Shaping a minibinder against a cyanobacterial alpha-mannosidase

A phenylalanine in a loop of an alpha-mannosidase from Cyanobacteriota offers its ring to a binder, along with neighbouring prolines, a leucine and several charged side chains. An 89-residue minibinder is modelled against this patch. All structures and binding changes here are computed predictions, not measurements.

Target: MIRYRQPLTIWGIGLSMAISLPAIAQSSNFKTLTLDNQTTAGMMMGSTGGTTSLPAIVGNSDRQKQKCLGFGDPSPDHTLVLKRPFSSLSIRVDSGGADTTLLISGPGGVRCADAGDAGGDVRLQQDTWEPGTYQIWVGTVSPNTNRDYRLVVRGN

Starting binder: ESEEEKEYRESMKELKKFVESLSEEKLEKLRKKGGKELIDEHLKKIKKGLEIFEAFENGEISKIVSLEEYRKYGISPDNYKTFLEKALK

This is the structural model for those sequences.
């Protein structure tokens, strides 16, 4: 009597790890920003909101073992395309002080940031960005927090 | 046990401890600040996630899915703990 094993869980395990990743990266709710030798900065507009736990999508911790936090839309809010390596990027969310978070998935792994105990507009500044496509989620510490924002990116 | 599994287990224990420490007064404060329906919905999800976690810890769940694999789909304990802590402030 076989069974099916259980069932329930079997699907989630294999698919969410490897096979589904390309499908996740296909859709962005918002614009794509492309940086290259001529364009090293830019901005995108967006809004927060939603009830999805974003760490369920990108992982509970990032490449530096920082905790990933935030609630938002399960689809990426923005896509960032780097046509060449960048030695550093500064990424910030200007929301007027909402307690925001950033979750980024792409070459080199996951990068996460939040505004700590003080809260407010999140900023991430990290080195060593490989060329390629990055998916960006802008979250909030509390679910269902609807705020318009600018996502500002500067690179070297 | 991987480092990610250790971290998840530790964070789930911290969430459990935090939720178990909530008095009726703090629960009502959360409901008042965050809205009763929203808060109760998330508390329900947290309780369910903690039940499943305890089943892993007690050896009650089949070896079809390990805690390492479950952590990818289960609740995000640090996210919920941070949300509730800030809502109580």
């Amino acid at each position: 009597m076989i069974r099916y094993r259980q069932p329930l869980t079997i699907w989630g395990i294999g698919l969410s790890m490897a096979i589904s990743l390309p499908a996740i990266a296909q859709s962005s709710n918002f614009k794509t920003l492309t940086l290259d030798n001529q364009t090293t900065a830019g901005m995108m507009m967006g809004s927060t909101g939603g009830t999805t736990s974003l760490p369920a999508i990108v992982g509970n911790s990032d490449r530096q073992k920082q905790k990933c936090l935030g609630f938002g839309d399960p689809s990426p809010d923005h896509t960032l395309v780097l046509k060449r390596p960048f030695s550093s990027l500064s990424i910030r969310v200007d929301s007027g002080g909402a307690d925001t978070t950033l979750l980024i998935s792409g070459p080199g792994g996951v990068r996460c940031a939040d505004a700590g105990d003080a809260g407010g507009d999140v900023r991430l500044q990290q080195d060593t960005w490989e060329p390629g496509t990055y998916q960006i989620w802008v979250g909030t510490v509390s679910p269902n927090t609807n705020r318009d924002y600018r996502l500002v990116v500067r690179g070297n | 046990e991987s480092e990610e599994e250790k971290e998840y287990r530790e964070s789930m224990k911290e969430l459990k401890k935090f939720v178990e420490s909530l008095s009726e007064e703090k629960l009502e404060k959360l409901r008042k600040k965050g809205g009763k329906e929203l808060i109760d919905e998330h508390l329900k999800k947290i309780k369910k996630g903690l039940e499943i976690f305890e089943a892993f810890e007690n050896g009650e769940i089949s070896k079809i899915v390990s805690l390492e694999e479950y952590r990818k789909y289960g609740i995000s304990p640090d996210n919920y703990k941070t949300f509730l802590e800030k809502a109580l402030k």

The binder's fifth helix supplies most of the starting interface. Its N79, Y80 and F83 meet the target's phenylalanine, F71, while its D78 and K86 form salt bridges with target K67 and D99. Each round makes substitutions in the working design, the best binder so far, and is judged against it.

Round 1 makes G74K, and the result is a large predicted gain. Neither glycine nor lysine holds a steady target contact from this loop before helix 5, so the contacts do not explain it. Replacing a flexible glycine may help set the loop's shape. K74 enters the working design.

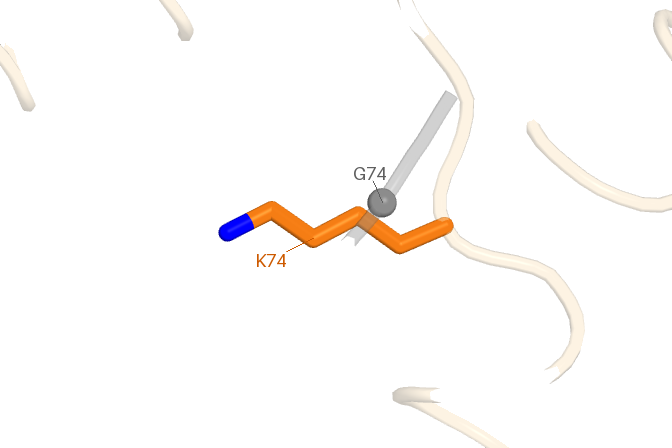
G74K, with the old residue gray and the new orange; target residues, blue in close-ups, are too distant to appear here. In every panel, a dashed line is a polar contact in that particular model; only those that persist from model to model count as bonds in the text.

Round 2 tries T82Y, which ranks about the same. On helix 5, threonine rests against target L69. Tyrosine keeps that contact, reaches target V141 and hydrogen-bonds to the backbone of G116. However, the binder shifts and its H42 leaves target P143, perhaps cancelling the benefit. T82 stays.

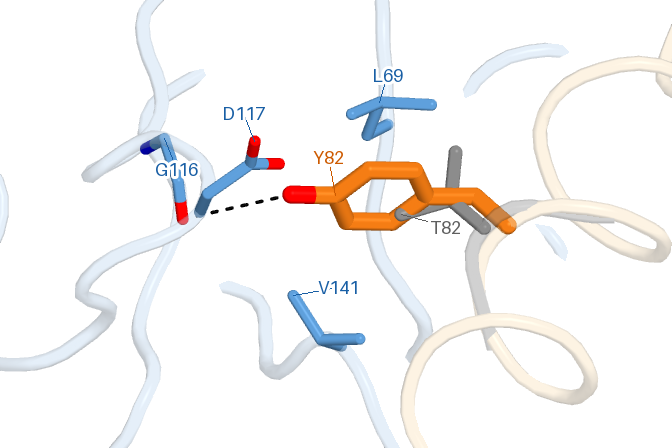
T82Y beside target L69, G116, D117 and V141.

In round 3, N79T is predicted to bind worse. The helix 5 asparagine hydrogen-bonds to target S53 and the backbone of G70 while nestling among P55, L69, G70 and F71. In a shifted pose, threonine retains only G70 and F71. Its short, branched side chain apparently cannot span the site as the amide does, and N79 is retained.

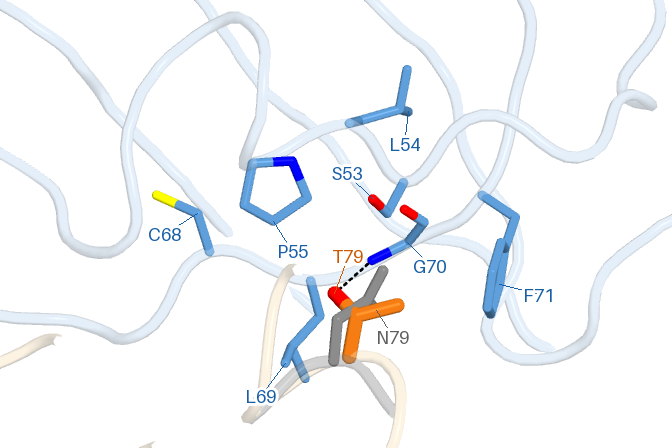
N79T among target S53, P55, L69, G70 and F71.

Round 4 combines H42Q+S66A+Y80H and is expected to give a much stronger binder. On helix 3, position 42 trades target P143 for F71. On helix 5, tyrosine's packing against target F71 gives way to a histidine that only grazes F71 and S53. Position 66, on helix 4, has no lasting contact in either form.

Meanwhile, helix 1 gains a salt bridge from E3 to target K65, and hydrogen bonds from E7 to target S61 and from Y8 to target N60. A smaller residue at 80 may let the binder settle differently, but this round cannot divide the credit. All three substitutions are carried forward.

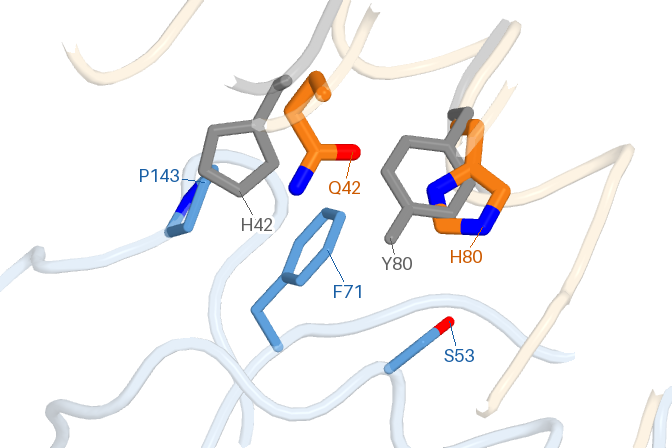
H42Q and Y80H with target S53, F71 and P143.

Round 5, S76R, brings a large predicted loss. Serine sits in the loop leading into helix 5, close against target P55. With arginine, the binder cannot be placed reliably, so its new contacts are unknown. A long, charged side chain probably fits poorly in this close approach, and it is discarded.

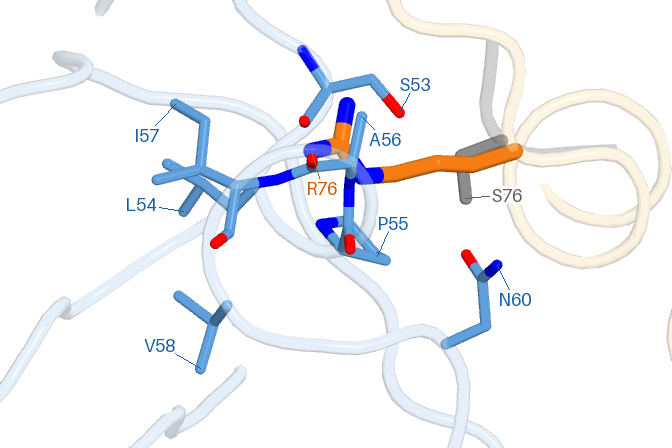
S76R laid onto the earlier pose, near target S53, P55, A56 and I57.

Round 6 introduces E7Q+Q42R+H80R and ranks far lower. In the working design, E7 bonds to target S61, and Q42 and H80 lie by target F71. The variant has no dependable bound arrangement. Two arginines could crowd the ring and repel each other, although their effect cannot be separated from that of E7Q. None is kept.

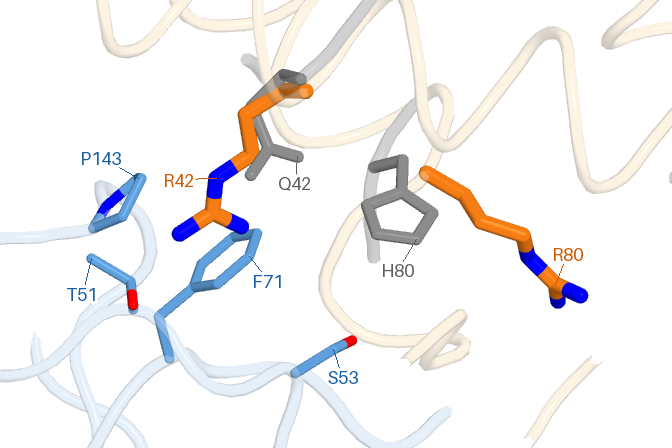
Q42R and H80R superimposed on the earlier pose, with target T51, S53, F71 and P143.

Round 7 returns to T82Y in the updated working design, with essentially no predicted change. Tyrosine again adds target V141 and the G116 backbone to the L69 contact, and binder K86 gains a bond to the backbone of target D117. But the pose moves, and binder E3, E7 and Y8 lose their polar links. One edge seems to gain what the other loses, so T82 remains.

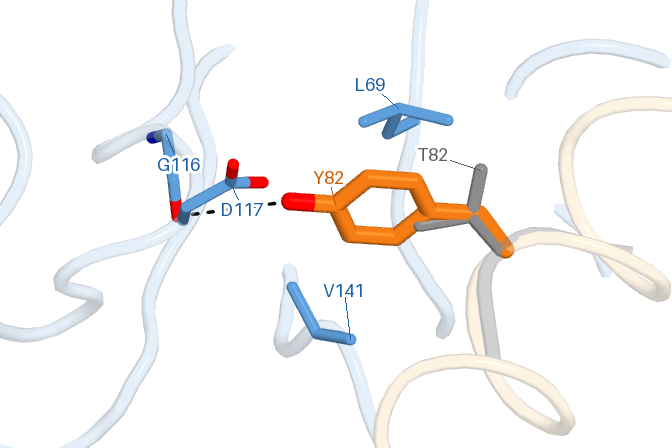
T82Y with target L69, G116, D117 and V141.

In round 8, K6R+L27I+T82Y also ranks level with the working design. Positions 6 and 27, on helices 1 and 2, make no sustained target contact before or after. Tyrosine adds the same contacts as before, while binder E7 and Y8 let go of target S61 and N60. This looks like a similar trade, and the set is not adopted.

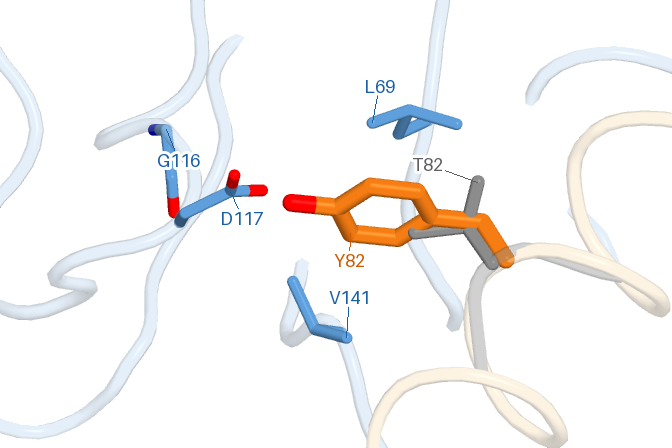
The T82Y substitution near target L69, G116, D117 and V141.

Round 9 tests E7Q+L38E+N79W, which is expected to be a much weaker binder. No trustworthy pose emerges. Tryptophan is probably too bulky for the niche where N79 bonds to target S53 and G70. Glutamate puts a charge where helix 3's leucine covered target P143, and E7Q alters the partner of target S61. Any of these could contribute, and all are dropped.

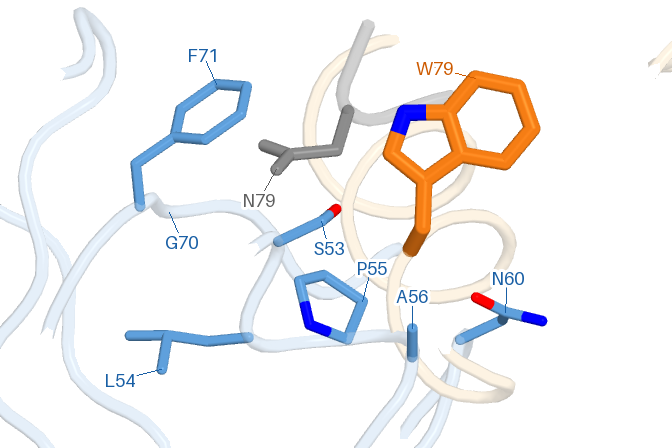
N79W laid onto the earlier pose, among target S53, P55, G70 and F71.

Round 10 makes E7A alone, for a predicted loss. Alanine cannot reproduce glutamate's side-chain hydrogen bond and scarcely reaches target S61. Binder K74 also loses its contact with target I57. The helix 1 bond thus appears to help seat the binder, and E7 stays.

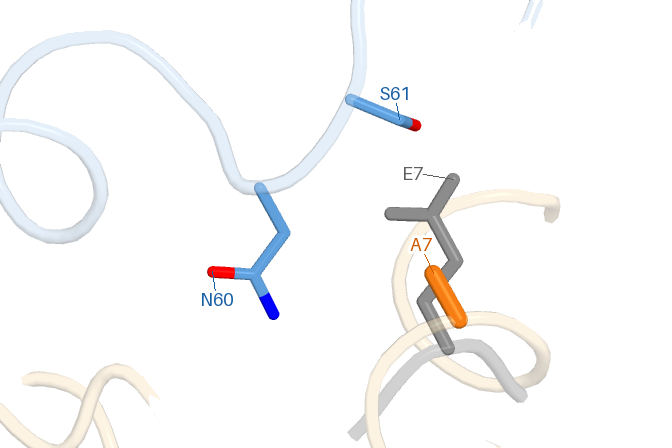
E7A opposite target N60 and S61.

Round 11, S76M+D78Q+N79L, is predicted to bind far worse. The variant's placement is too uncertain to read contacts from. Chemically, it enlarges the residue against target P55, removes the charge paired with target K67 and takes away the amide that bridges target S53 and G70. Their separate costs are unknown, and the working design stands.

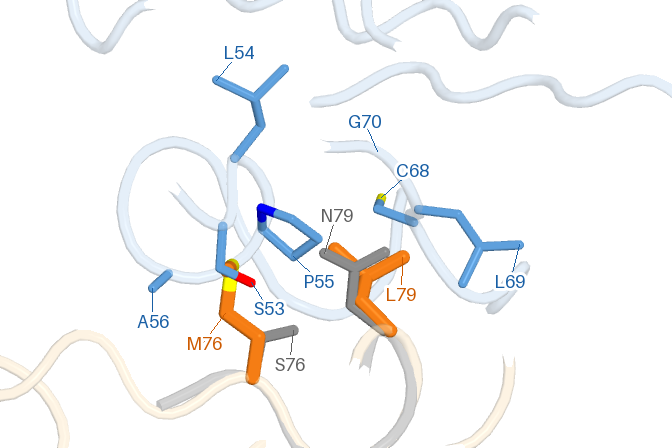
N79L and S76M overlaid on the earlier pose, with target S53, P55, L69 and G70.

Round 12 applies the reversion H80Y, which ranks lower. Tyrosine lies against target F71 where histidine only brushed it, yet binder E3, E7 and Y8 lose their links to target K65, S61 and N60. This isolates position 80 as a contributor to round 4 and suggests that closer local packing can cost contacts elsewhere. H80 is kept.

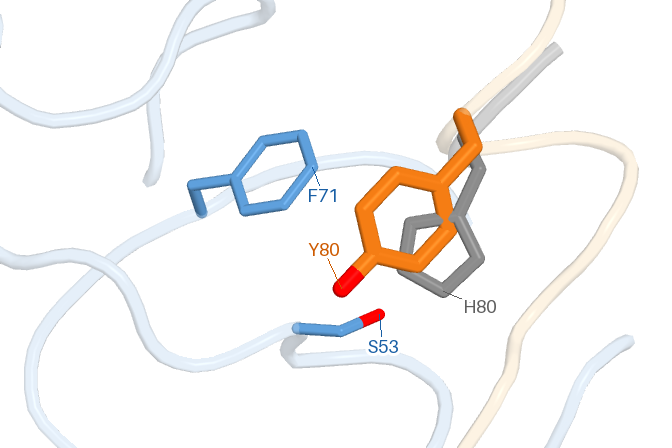
H80Y next to target S53 and F71.

In round 13, K74L leaves predicted binding about unchanged. In the working design, the loop lysine now lies along target T52 and I57. Leucine touches target A56 instead, and binder E3 loses its salt bridge. Neither that bridge nor a positive charge at 74 seems essential, and the hydrocarbon common to both side chains may be enough. K74 remains.

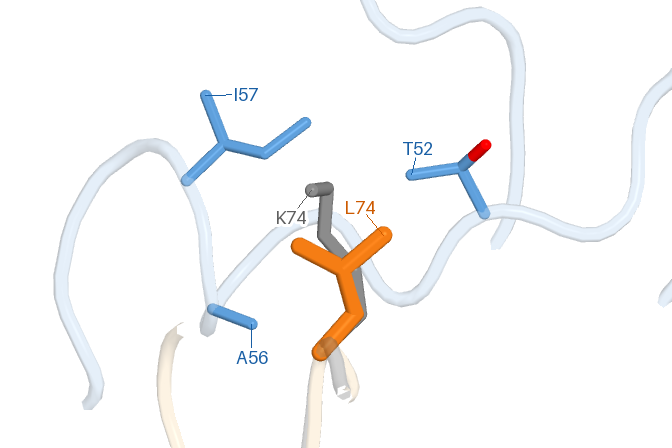
K74L alongside target T52, A56 and I57.

Round 14 restores three starting residues with Q42H+K74G+H80Y, at a large predicted loss. Histidine 42 and tyrosine 80 both contact target F71, but glycine gives up target T52 and I57 and only skims S53 and A56. The binder shifts, losing its E3 salt bridge and Y8 hydrogen bond. Since H80Y alone costs less, the other reversions probably add to the loss, with round 1 pointing toward glycine. The variant is set aside.

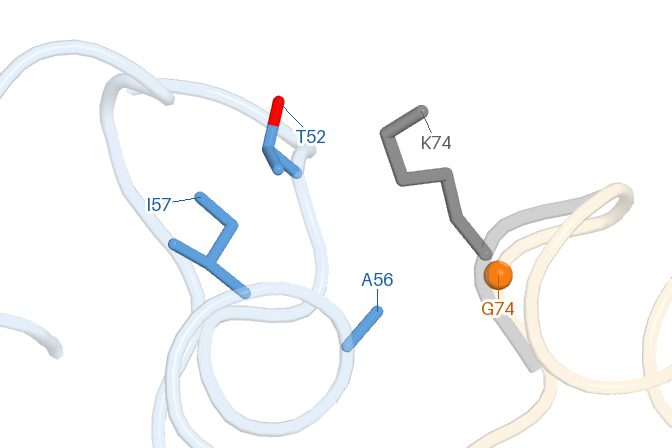
K74G with target T52, A56 and I57.

Round 15 brings in N79D+T82I+K89E and ranks much lower. No reliable complex is predicted. Aspartate resembles asparagine in shape, but cannot donate a hydrogen bond and would put a charge by the backbone of target G70. Isoleucine changes the residue on target L69, and the binder's terminal lysine, marginally touching target D117, becomes a like-charged neighbour of it. The cause is unresolved, and none is retained.

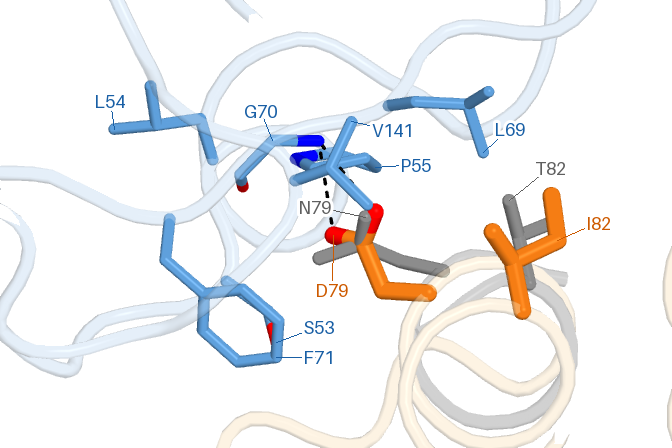
N79D and T82I with target S53, P55, L69, G70, F71 and V141.

With L38Y+S76H+F83Y, round 16 is expected to yield a far weaker binder. Local contacts persist: position 38 still meets target P143, position 83 still meets F71, S142 and P143, and histidine 76 adds target S53 and A56 to P55. Yet the pose changes, separating binder Y8 from target N60 and binder Q42 from target F71. The added bulk may prop the binder out of position, and the set is rejected.

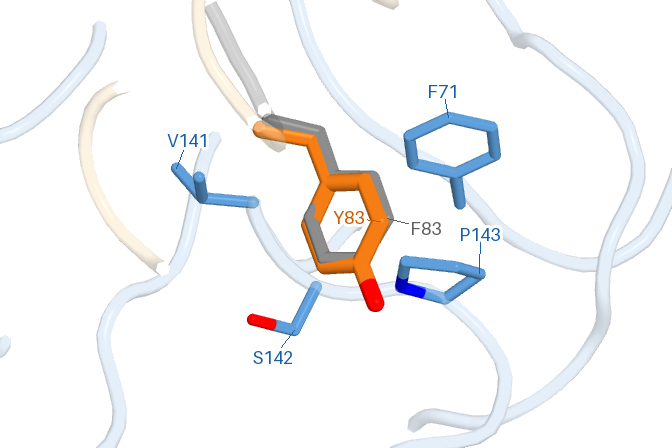
F83Y against target F71, V141, S142 and P143.

Round 17 tries L38F+N79D+K86V, and the predicted loss is large. With no credible pose, only the old contacts offer clues. Valine cannot replace the helix 5 lysine's salt bridge to target D99 or its bond to the G116 backbone. Aspartate again removes the amide at 79, and phenylalanine adds bulk by target P143. No single substitution can be blamed, and none goes forward.

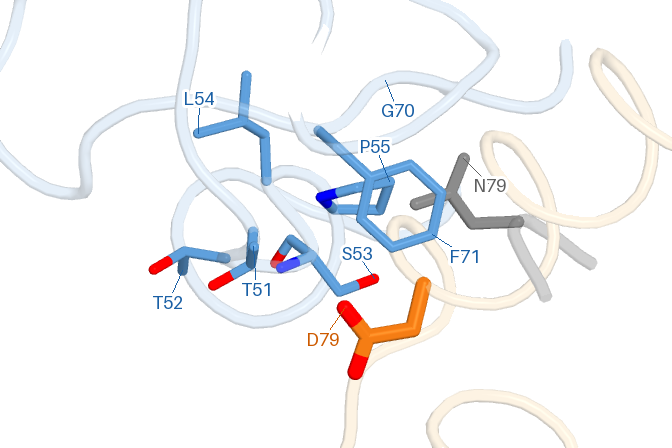
N79D laid onto the earlier pose, near target S53, P55, G70 and F71.

In round 18, K74G+S76D+H80Y is predicted to bind much worse. The binder's position is again uncertain. Glycine removes the side chain that lay on target T52 and I57, aspartate brings a charge toward nonpolar target P55, and tyrosine by target F71 is already unfavorable alone. The effects may compound, and the working design is unchanged.

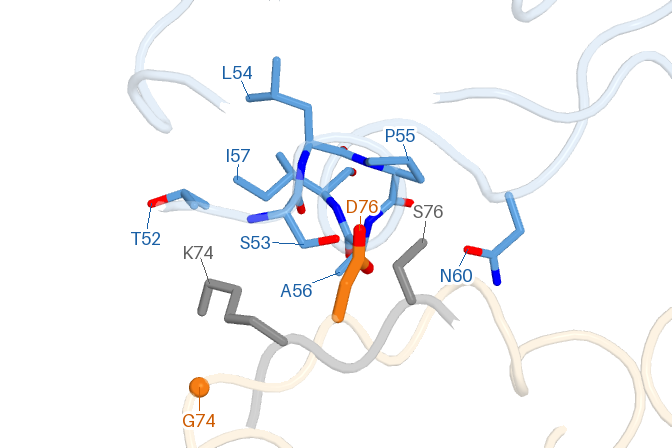
S76D and K74G set on the earlier pose, with target T52, S53, P55, A56 and I57.

The best design overall is that of round 4, carrying G74K+H42Q+S66A+Y80H. It ranks far higher than the start, and its interface is predicted with confidence.

Final binder: ESEEEKEYRESMKELKKFVESLSEEKLEKLRKKGGKELIDEQLKKIKKGLEIFEAFENGEISKIVALEEYRKYKISPDNHKTFLEKALK

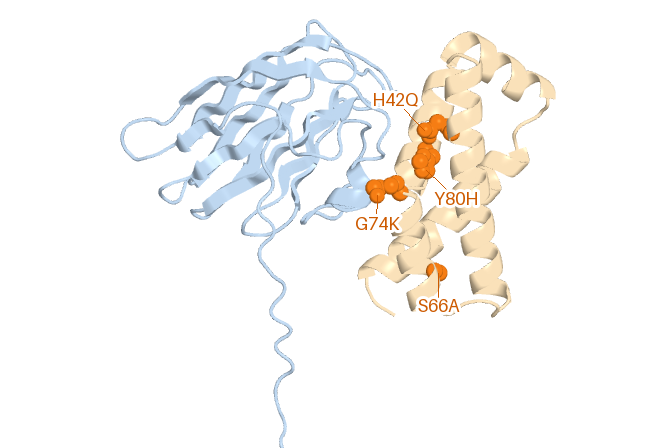
The final complex, with the target pale blue, the binder pale orange and side chains that differ from the start as orange spheres.

The predictions favor a binder anchored by helix 5, with asparagine at 79 bridging target S53 and the G70 backbone. Around it, binder F83 and L38 give nonpolar cover to target P143, F83 and Q42 meet target F71, and binder D78 and K86 complement target K67 and D99. These supporting positions are changed only in combination, so their individual needs are less certain.

The predictions also favor a small serine at binder position 76, lysine or leucine at 74, histidine over tyrosine at 80, and a glutamate at 7 that reaches target S61. Position 82 accepts threonine or tyrosine. They disfavor replacing N79, restoring glycine at 74, and putting bulk or charge against target P55. Added local contact appears to bring no benefit when it draws helix 1 away from target N60 and S61.